The target is a DUF4031 domain-containing protein from Propionibacteriales.

Target sequence: MTVYVDDYRTEARVGHLTARWSHLMADSVAELVAFAGRLGLQPAWLQDKPGGVHFDVTDPTRTEAIRLGAVPIRCRSEEWRRVVDEARQQHSGPRRPRRYPVEPG

Starting minibinder sequence: GEEELSEEEEEELLNDPEFQKDDDLYRAAFMALMQEAALKRSREAQYEAIEKARSVIAEHLKSKSKKVRKLARRRADQFSEFFKAQLQ

Here is the predicted structure of the unmutated complex.
Amino acid sequence: MTVYVDDYRTEARVGHLTARWSHLMADSVAELVAFAGRLGLQPAWLQDKPGGVHFDVTDPTRTEAIRLGAVPIRCRSEEWRRVVDEARQQHSGPRRPRRYPVEPG
Amino acid sequence: GEEELSEEEEEELLNDPEFQKDDDLYRAAFMALMQEAALKRSREAQYEAIEKARSVIAEHLKSKSKKVRKLARRRADQFSEFFKAQLQ
């Protein structure tokens, strides 16, 4: 059972606050939610979207995810495409506007 | 100053692409602070992250812009829910 985190690292800035965001994905939603819980992420933050089921993670959270065993993957790589395709098949919710956090892309 | 927007005005604002863009950026920044708090294992570091978020919210609640004040109130409610969940 495997959890993955990409290197998207898109920047968001408001005033003096800056963060870079990547995507945490897994082979199943249950694995994803359980792993995210170990990172302190709330279940309500799960992004169940047609683009793929994921959590958005900041750089510090990404680093901790890798320490806990998440597999780092490069955006646009073949491995990334397979993981995203699997995450897309996990989607069960309706399409919805972005609410929180920003969709990975 | 502190007058509430009508239901019609709120709906128009929430459907405004420019407001949605600002709201998305505001949300992303506060989520970063909340993830920082969740990762910290000391109570002091968690309170520091919470204070940073509270300070930005307090500043924006004093804005002369109804749009900025509305954004700040929405984020204050979400931040309060996050903090309660973190304690459980």

All structures and binding outcomes described here were predicted computationally, and none was measured.

The first mutant carried A32I, in the binder's second helix, and its predicted affinity for the target was reduced. Ala32 had rested against the target's Trp21, whereas the isoleucine mutant could not be placed reliably on the target. A methyl group fits close to an indole ring, and the branched side chain may have needed more room than was available. The starting design remained the current lead.

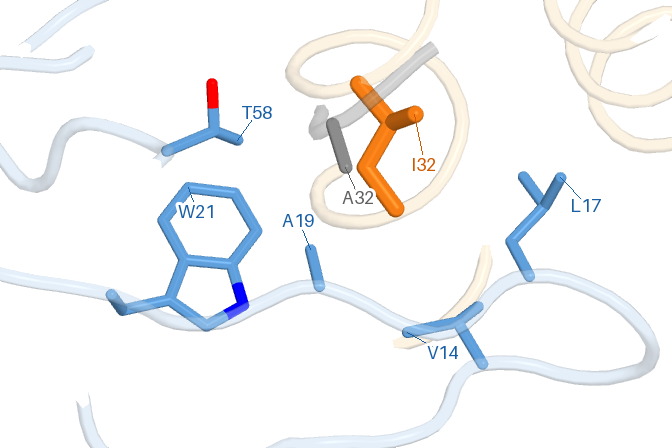
A32I near target Val14, Leu17, Ala19, Trp21 and Thr58, with the old side chain in gray, the new one in orange and target residues in blue. These views use one predicted model apiece and draw its polar contacts as dashes; the text goes by what most predictions agree on, which may be fewer bonds.

Relative to the current lead, R27M was predicted to bind about the same. Arg27 had touched the target's Tyr100 while lying near the like charge of its Arg98. Methionine removed that charge and met Arg99 and Tyr100. The binder also moved: its Leu25 reached target Val14, but its Ala29 left Leu17 and its Gln35 left Trp21. Gains and losses may have cancelled, and the replacement was not kept.

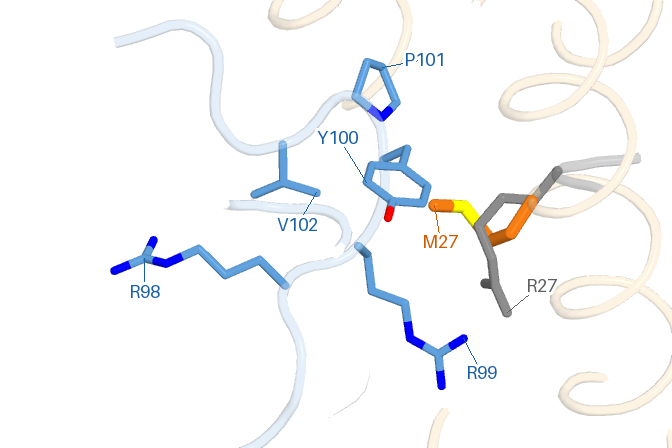
R27M beside target Arg98, Arg99, Tyr100 and Pro101.

The replacement Q35Y, further along the same helix, lowered predicted binding sharply. Gln35 had nestled among the target's Trp21, Leu41 and Thr58, hydrogen bonding to the backbone of Asp56 and Thr58 and to the side chains of Thr58 and Thr61. The mutant gave no dependable complex. A glutamine amide both donates and accepts hydrogen bonds, and a rigid phenol probably could not reproduce that arrangement in the same space.

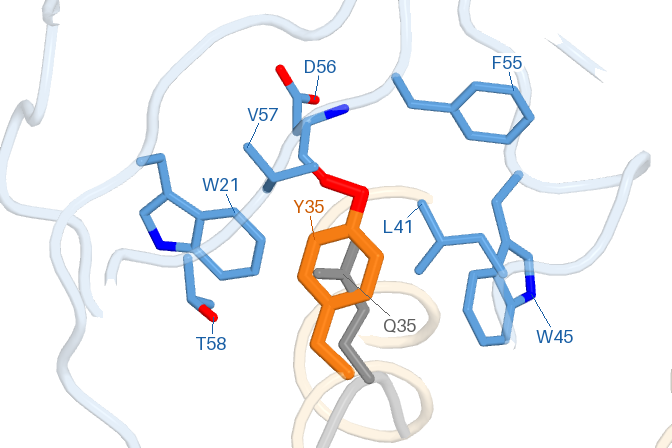
Q35Y among target Trp21, Leu41, Trp45, Asp56 and Thr58.

Modelled affinity after M31N was reduced. The binder's Met31 had lain among the target's aromatic Trp21, Trp45 and Tyr100, a setting suited to a flexible, nonpolar chain. With asparagine, the binder's placement became uncertain. The shorter, polar side chain presumably covered those rings poorly.

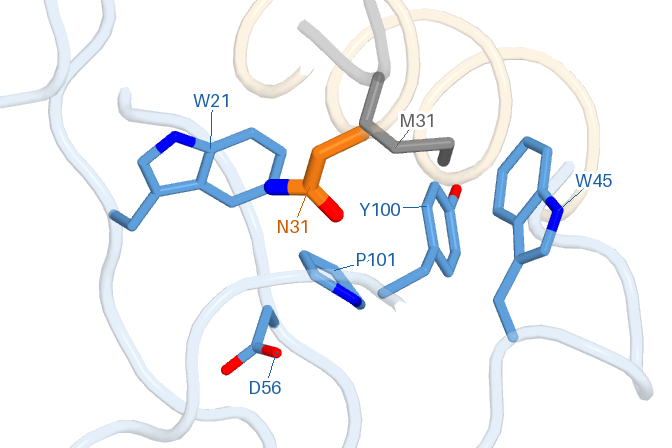
M31N, overlaid on the earlier design's pose, with target Trp21, Trp45, Asp56 and Tyr100.

Compared with the current lead, a mutant combining Y26F and A32N was expected to bind worse. Binder Tyr26 had touched target Val14, and Ala32 had touched Trp21, but the mutant yielded no trustworthy model of the complex. Phenylalanine removed only a hydroxyl, while asparagine put bulk and polarity beside an indole. That made A32N the likelier cause, although the pair was not separated.

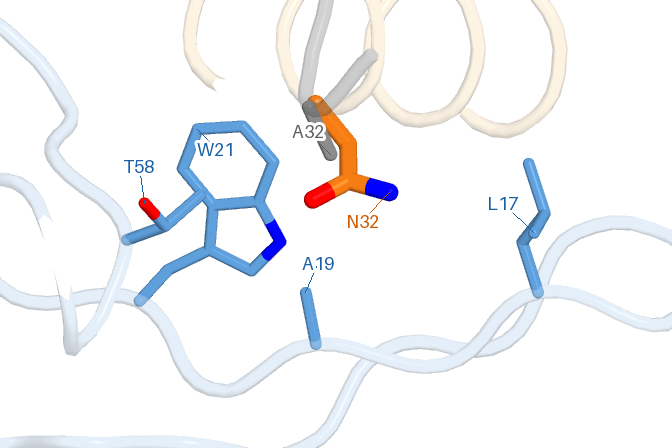
A32N with target Leu17, Ala19, Trp21 and Thr58.

Together, R27V and A32Y lowered predicted binding, and again no bound arrangement could be trusted. Valine removed the charge near target Arg98, but it also shortened the reach toward Tyr100 and is a poor helix former. Tyrosine put a large ring where alanine had met target Trp21. Either could have been responsible, though every mutant with a larger residue at binder position 32 had now scored below the lead.

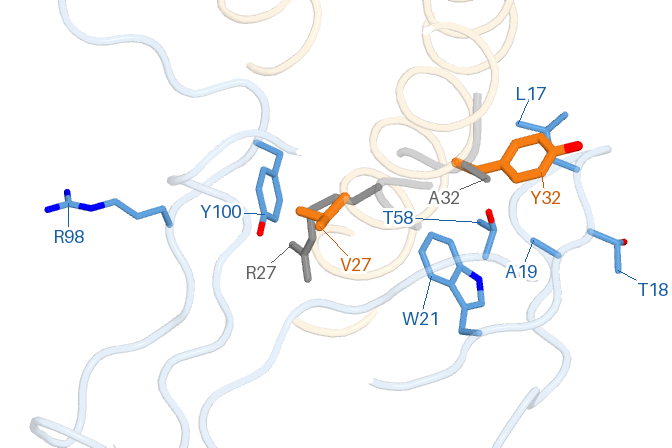
A32Y and R27V with target Leu17, Ala19, Trp21, Arg98 and Tyr100.

Computed affinity after Q35W and L39H was reduced, and the mutant's position on the target was unresolved. Tryptophan displaced the amide that had bonded to the target's strand at Asp56 and Thr58. Histidine replaced a leucine that had covered target Pro60, Thr61 and Glu64. Given the result with Q35Y, losing the glutamine could have been enough, so this mutant said little about position 39 alone.

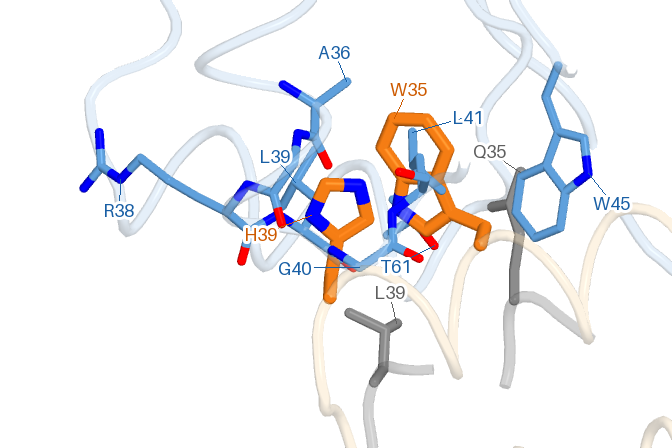
Q35W and L39H, overlaid on the earlier design's pose, near target Leu39, Gly40, Leu41, Trp45 and Thr61.

Relative to the current lead, Y26I with V68E was predicted to bind far better. Tyr26 had touched target Val14, but Ile26 made no lasting contact, and position 68, in the fourth helix, made none before or after. Instead the binder settled differently. Its Leu25 took up Val14, its Phe79 reached Pro101 and its Phe82 reached Ala44, while its Ala29 left Leu17 and its Gln35 left Trp21.

The benefit therefore seemed indirect, perhaps arising from how the helices sat together and brought the fourth against the target. Neither replacement could be credited alone. Both were carried forward, and this mutant became the current lead.

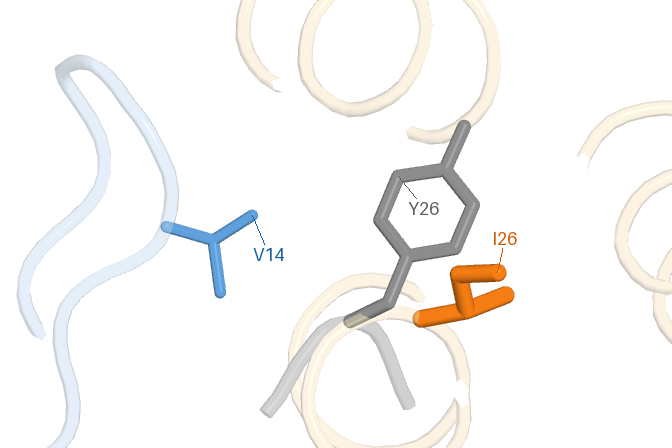
Y26I beside target Val14.

The replacement V56M, in the third helix, lowered predicted binding. Binder Val56 had touched target Val14, and the longer methionine touched both Val14 and Leu17. Elsewhere, binder Gln35 gained target Val57, Ala38 gained Trp45 and Gln86 gained Ala44. These added contacts did not explain the decline, but they showed that touching more of the target need not improve a design.

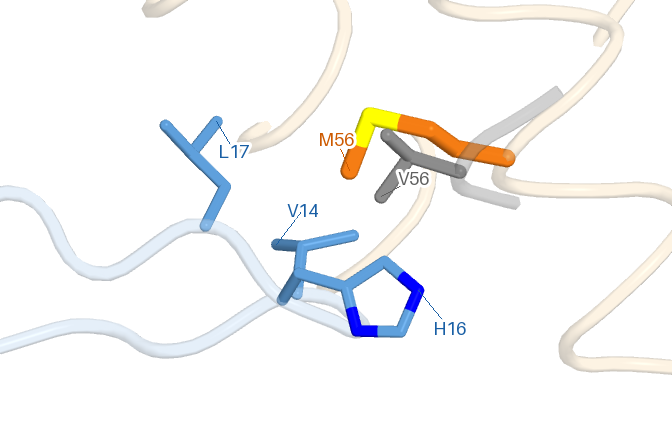
V56M with target Val14, His16 and Leu17.

R27M was then tried on the new background, and predicted affinity improved. In the current lead, Arg27 only grazed target Tyr100, whereas methionine lay properly against the ring. An uncharged, flexible thioether suits an aromatic face, which plausibly accounted for the gain. The same replacement had been neutral in the starting design, so its value depended on the rest of the binder. It joined Y26I and V68E in the current lead.

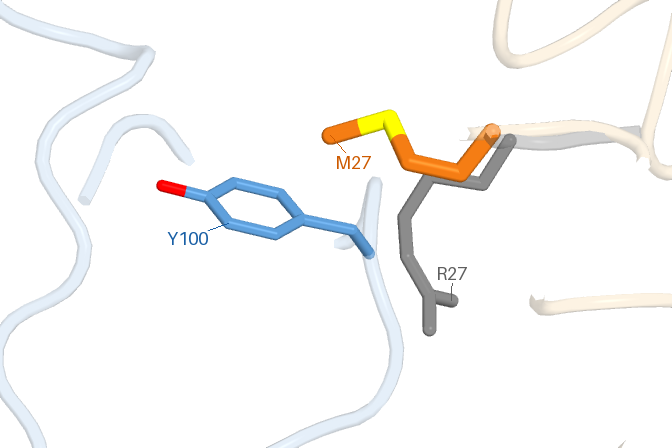
R27M beside target Tyr100.

Against that lead, Q35R with V56I was expected to bind far worse, and no credible complex emerged. Gln35 had touched target Leu41 and retained its hydrogen bonds to Asp56, Thr58 and Thr61. Arginine is longer and charged, and its side chain cannot accept hydrogen bonds. Isoleucine added just one carbon to the valine facing target Val14. The earlier mutants pointed toward position 35, without excluding a contribution from V56I.

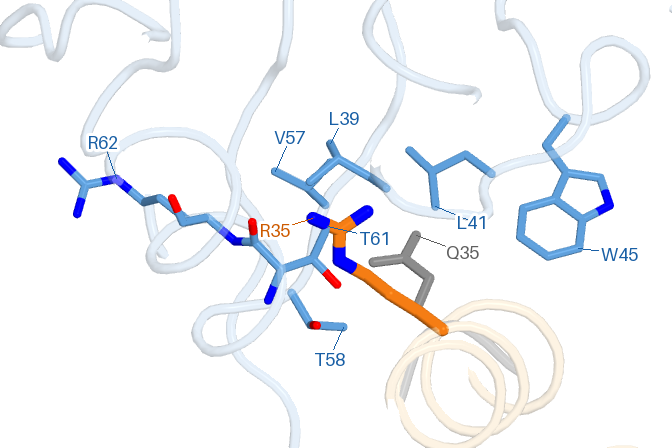
Q35R, overlaid on the earlier design's pose, with target Leu41, Trp45, Val57, Thr58 and Thr61.

In the third helix, E59S and H60L together lowered modelled binding greatly. Glu59 had leaned on target His16 and hydrogen bonded to it, and His60 had touched Val14. Neither new residue stayed in contact. Binder Leu25, Ala28 and Ala29 gained target Ala12, Trp21 and Leu17, respectively, but Gln20 and Asp23 drew away from Arg99. The original pair probably helped seat the whole binder, though their separate shares were unknown.

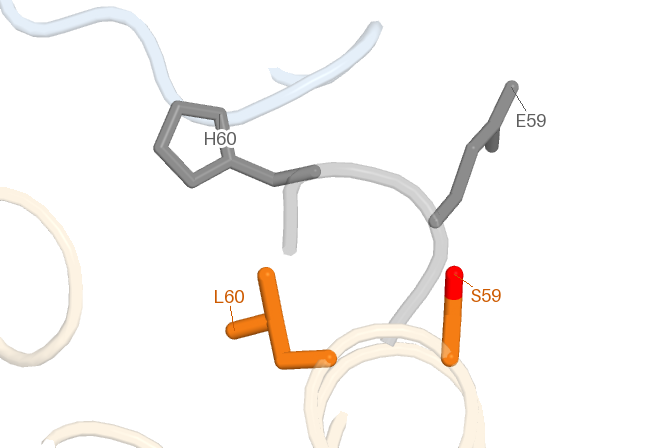
H60L and E59S, with the old binder overlaid on the new pose and no target residue near enough to draw.

Predicted affinity after E10Y was essentially unchanged. This position in the first helix did not engage the target as either glutamate or tyrosine. Elsewhere, binder Arg74 formed a salt bridge with target Glu103 and Gln78 met Val102, but Glu7 approached the like charge of Glu103 and Met27 lost Tyr100. These distant changes may have offset one another, and the current lead was retained.

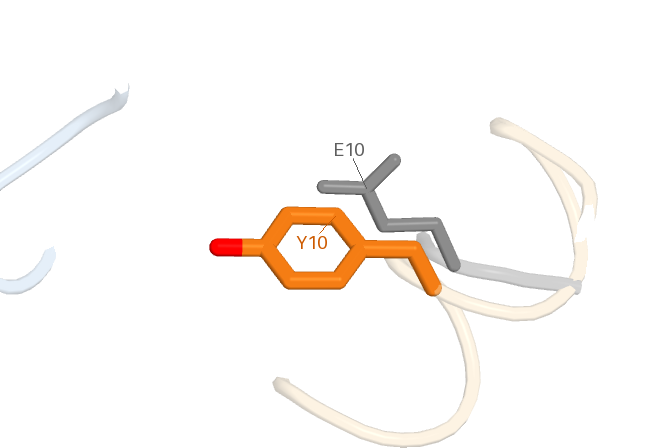
E10Y, with no target residue near enough to draw.

Relative to the current lead, F82W was computed to bind about equally well. Phe82, in the fourth helix, had sat against target Ala44, Trp45, Tyr100 and Pro101, and tryptophan met the same residues. Binder Glu59 gained contact with target Gly15 and the backbone of His16, while Gln86 lost Gln42. This largely nonpolar patch apparently accepted either ring without rewarding the larger one, so phenylalanine stayed.

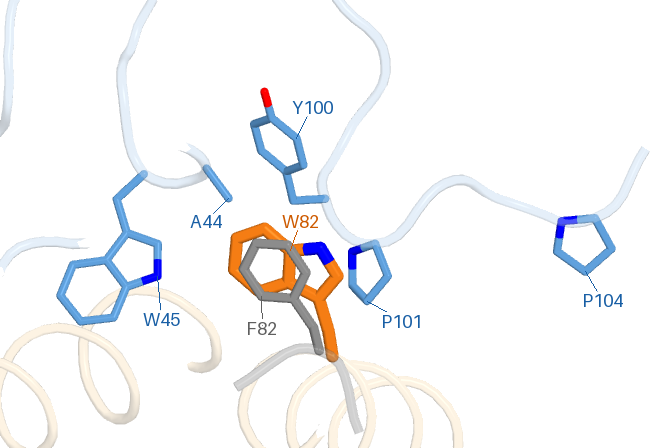
F82W with target Ala44, Trp45, Tyr100, Pro101 and Pro104.

Back in the second helix, A29E lowered predicted binding steeply. Ala29 had touched target Val14. Glutamate kept that contact, added Gly15 and hydrogen bonded to the backbone of His16, but the binder was repositioned. Despite new contacts such as binder Phe79 with target Gln42, its Gln20 and Asp23 lost their hold on Arg99. Accommodating a longer, charged side chain here probably cost more than the new hydrogen bond returned.

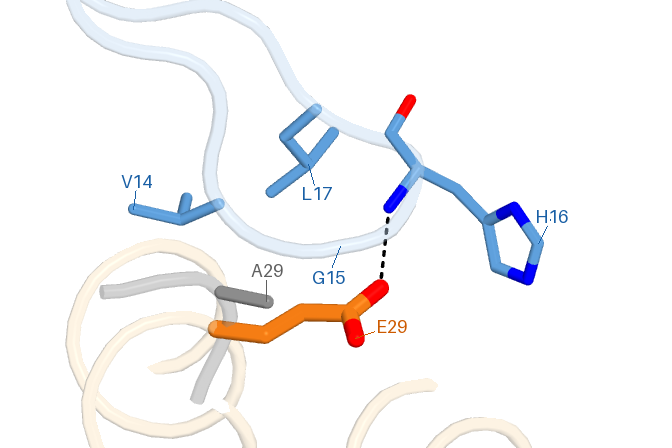
A29E with target Val14, Gly15, His16 and Leu17.

Expected affinity after D24S was reduced. Binder Asp24 had formed a salt bridge with target Arg99, which the neutral serine only brushed. The backbone hydrogen bond between binder Gln20 and Arg99 also disappeared, as did the contact of Met27 with target Tyr100 and the bond from Arg75 to that tyrosine's backbone. The acid seemed to help hold this whole target loop against the binder.

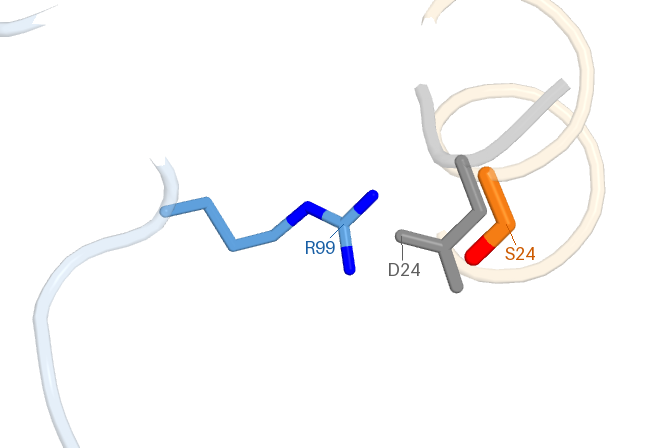
D24S beside target Arg99.

Compared with the current lead, L25R with M27K was predicted to bind worse. Arg25 still touched target Val14, as leucine had. Lys27, however, gave up methionine's contact with Tyr100 and lay near the like charge of target Lys49. Binder Gln20 also lost its backbone bond to Arg99, and Asp23 lost its salt bridge there. Added positive charge probably suited this basic region poorly, though the effect could not be assigned to one replacement.

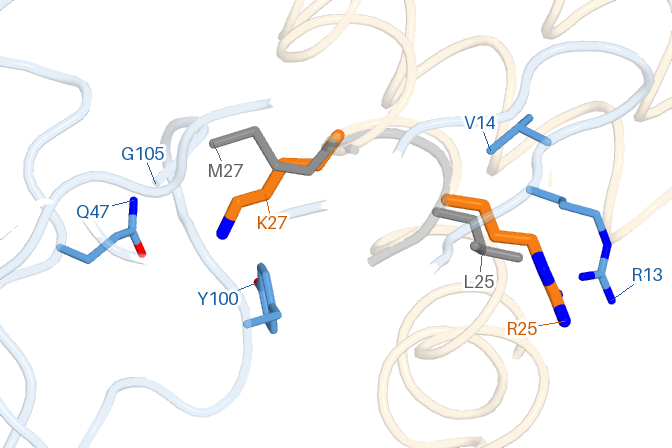
L25R and M27K with target Arg13, Val14, Gln47 and Tyr100.

The charge reversal D23R lowered computed binding. Binder Asp23 had lain against target Arg99 and formed a salt bridge with it, whereas arginine made no persistent contact. Binder Gln20 also let go of Arg99, and Arg75 lost its bond to the Tyr100 backbone. As with D24S, removing an acid appeared to loosen the loop, here perhaps with repulsion added.

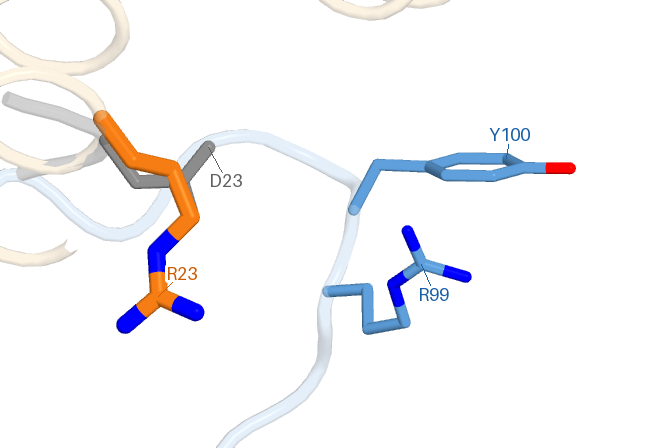
D23R with target Arg99 and Tyr100.

Predicted affinity after M31R was reduced. Met31 had bridged target Trp21 and Trp45. Arginine kept Trp21 and formed a salt bridge with Asp56, but left Trp45. Binder Gln35 gained contacts with target Trp21, Val57 and Thr58, while Ala32 lost Trp21, and the backbone bonds involving Gln20 and Arg75 broke. Taken with M31N, this suggested that the site preferred nonpolar coverage even when an ion pair was on offer.

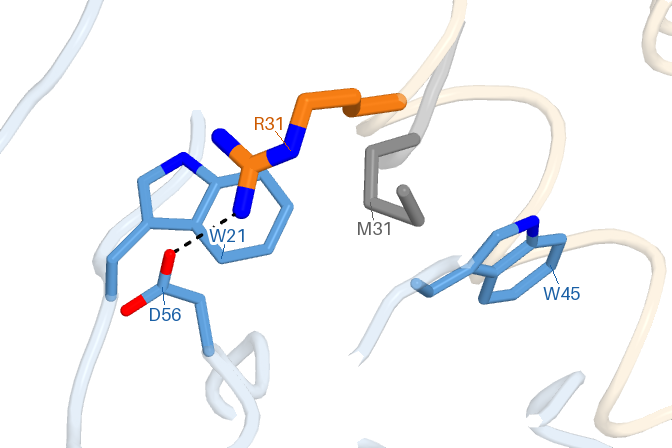
M31R with target Trp21, Trp45 and Asp56.

The best design overall carried Y26I, R27M and V68E. It was predicted to bind far better than the starting design, with a confidently modelled interface.

Final minibinder sequence: GEEELSEEEEEELLNDPEFQKDDDLIMAAFMALMQEAALKRSREAQYEAIEKARSVIAEHLKSKSKKERKLARRRADQFSEFFKAQLQ

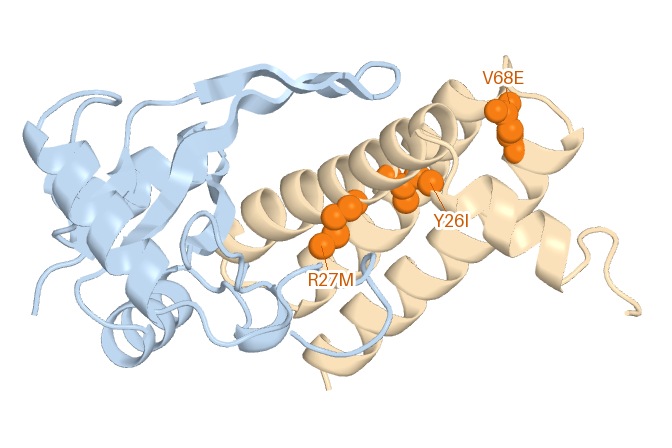
The whole final complex, with the target in pale blue, the binder in pale orange and side chains that differ from the start as orange spheres.

For this target, the predictions favored a second helix that carried much of the interface. It needed glutamine at position 35 to hydrogen bond with target Asp56, Thr58 and Thr61, and methionine at 31 to span Trp21 and Trp45. Alanines at 29 and 32 allowed a close approach to target Val14 and Trp21. Acids at 23 and 24 paired with target Arg99, and methionine at 27 suited Tyr100 once Ile26 and Glu68 were in place.

The neighboring helices completed the predicted interface. In the third, Val56 and His60 met target Val14, and Glu59 bonded to His16. In the fourth, Arg75 held the backbone of target Tyr100 and Pro101, while Phe79, Phe82 and Phe83 covered the patch formed by Ala44, Trp45, Tyr100 and Pro101. Of these fourth-helix positions, only 82 was varied, and it accepted phenylalanine or tryptophan.

The predictions argued against enlarging positions 29, 32 or 56, putting aromatic or basic residues at 35, making 31 polar, removing the Glu59 and His60 pair, and losing acids or adding positive charge near target Arg99. They favored preserving the seating of the whole binder over gaining a single hydrogen bond or salt bridge at its expense.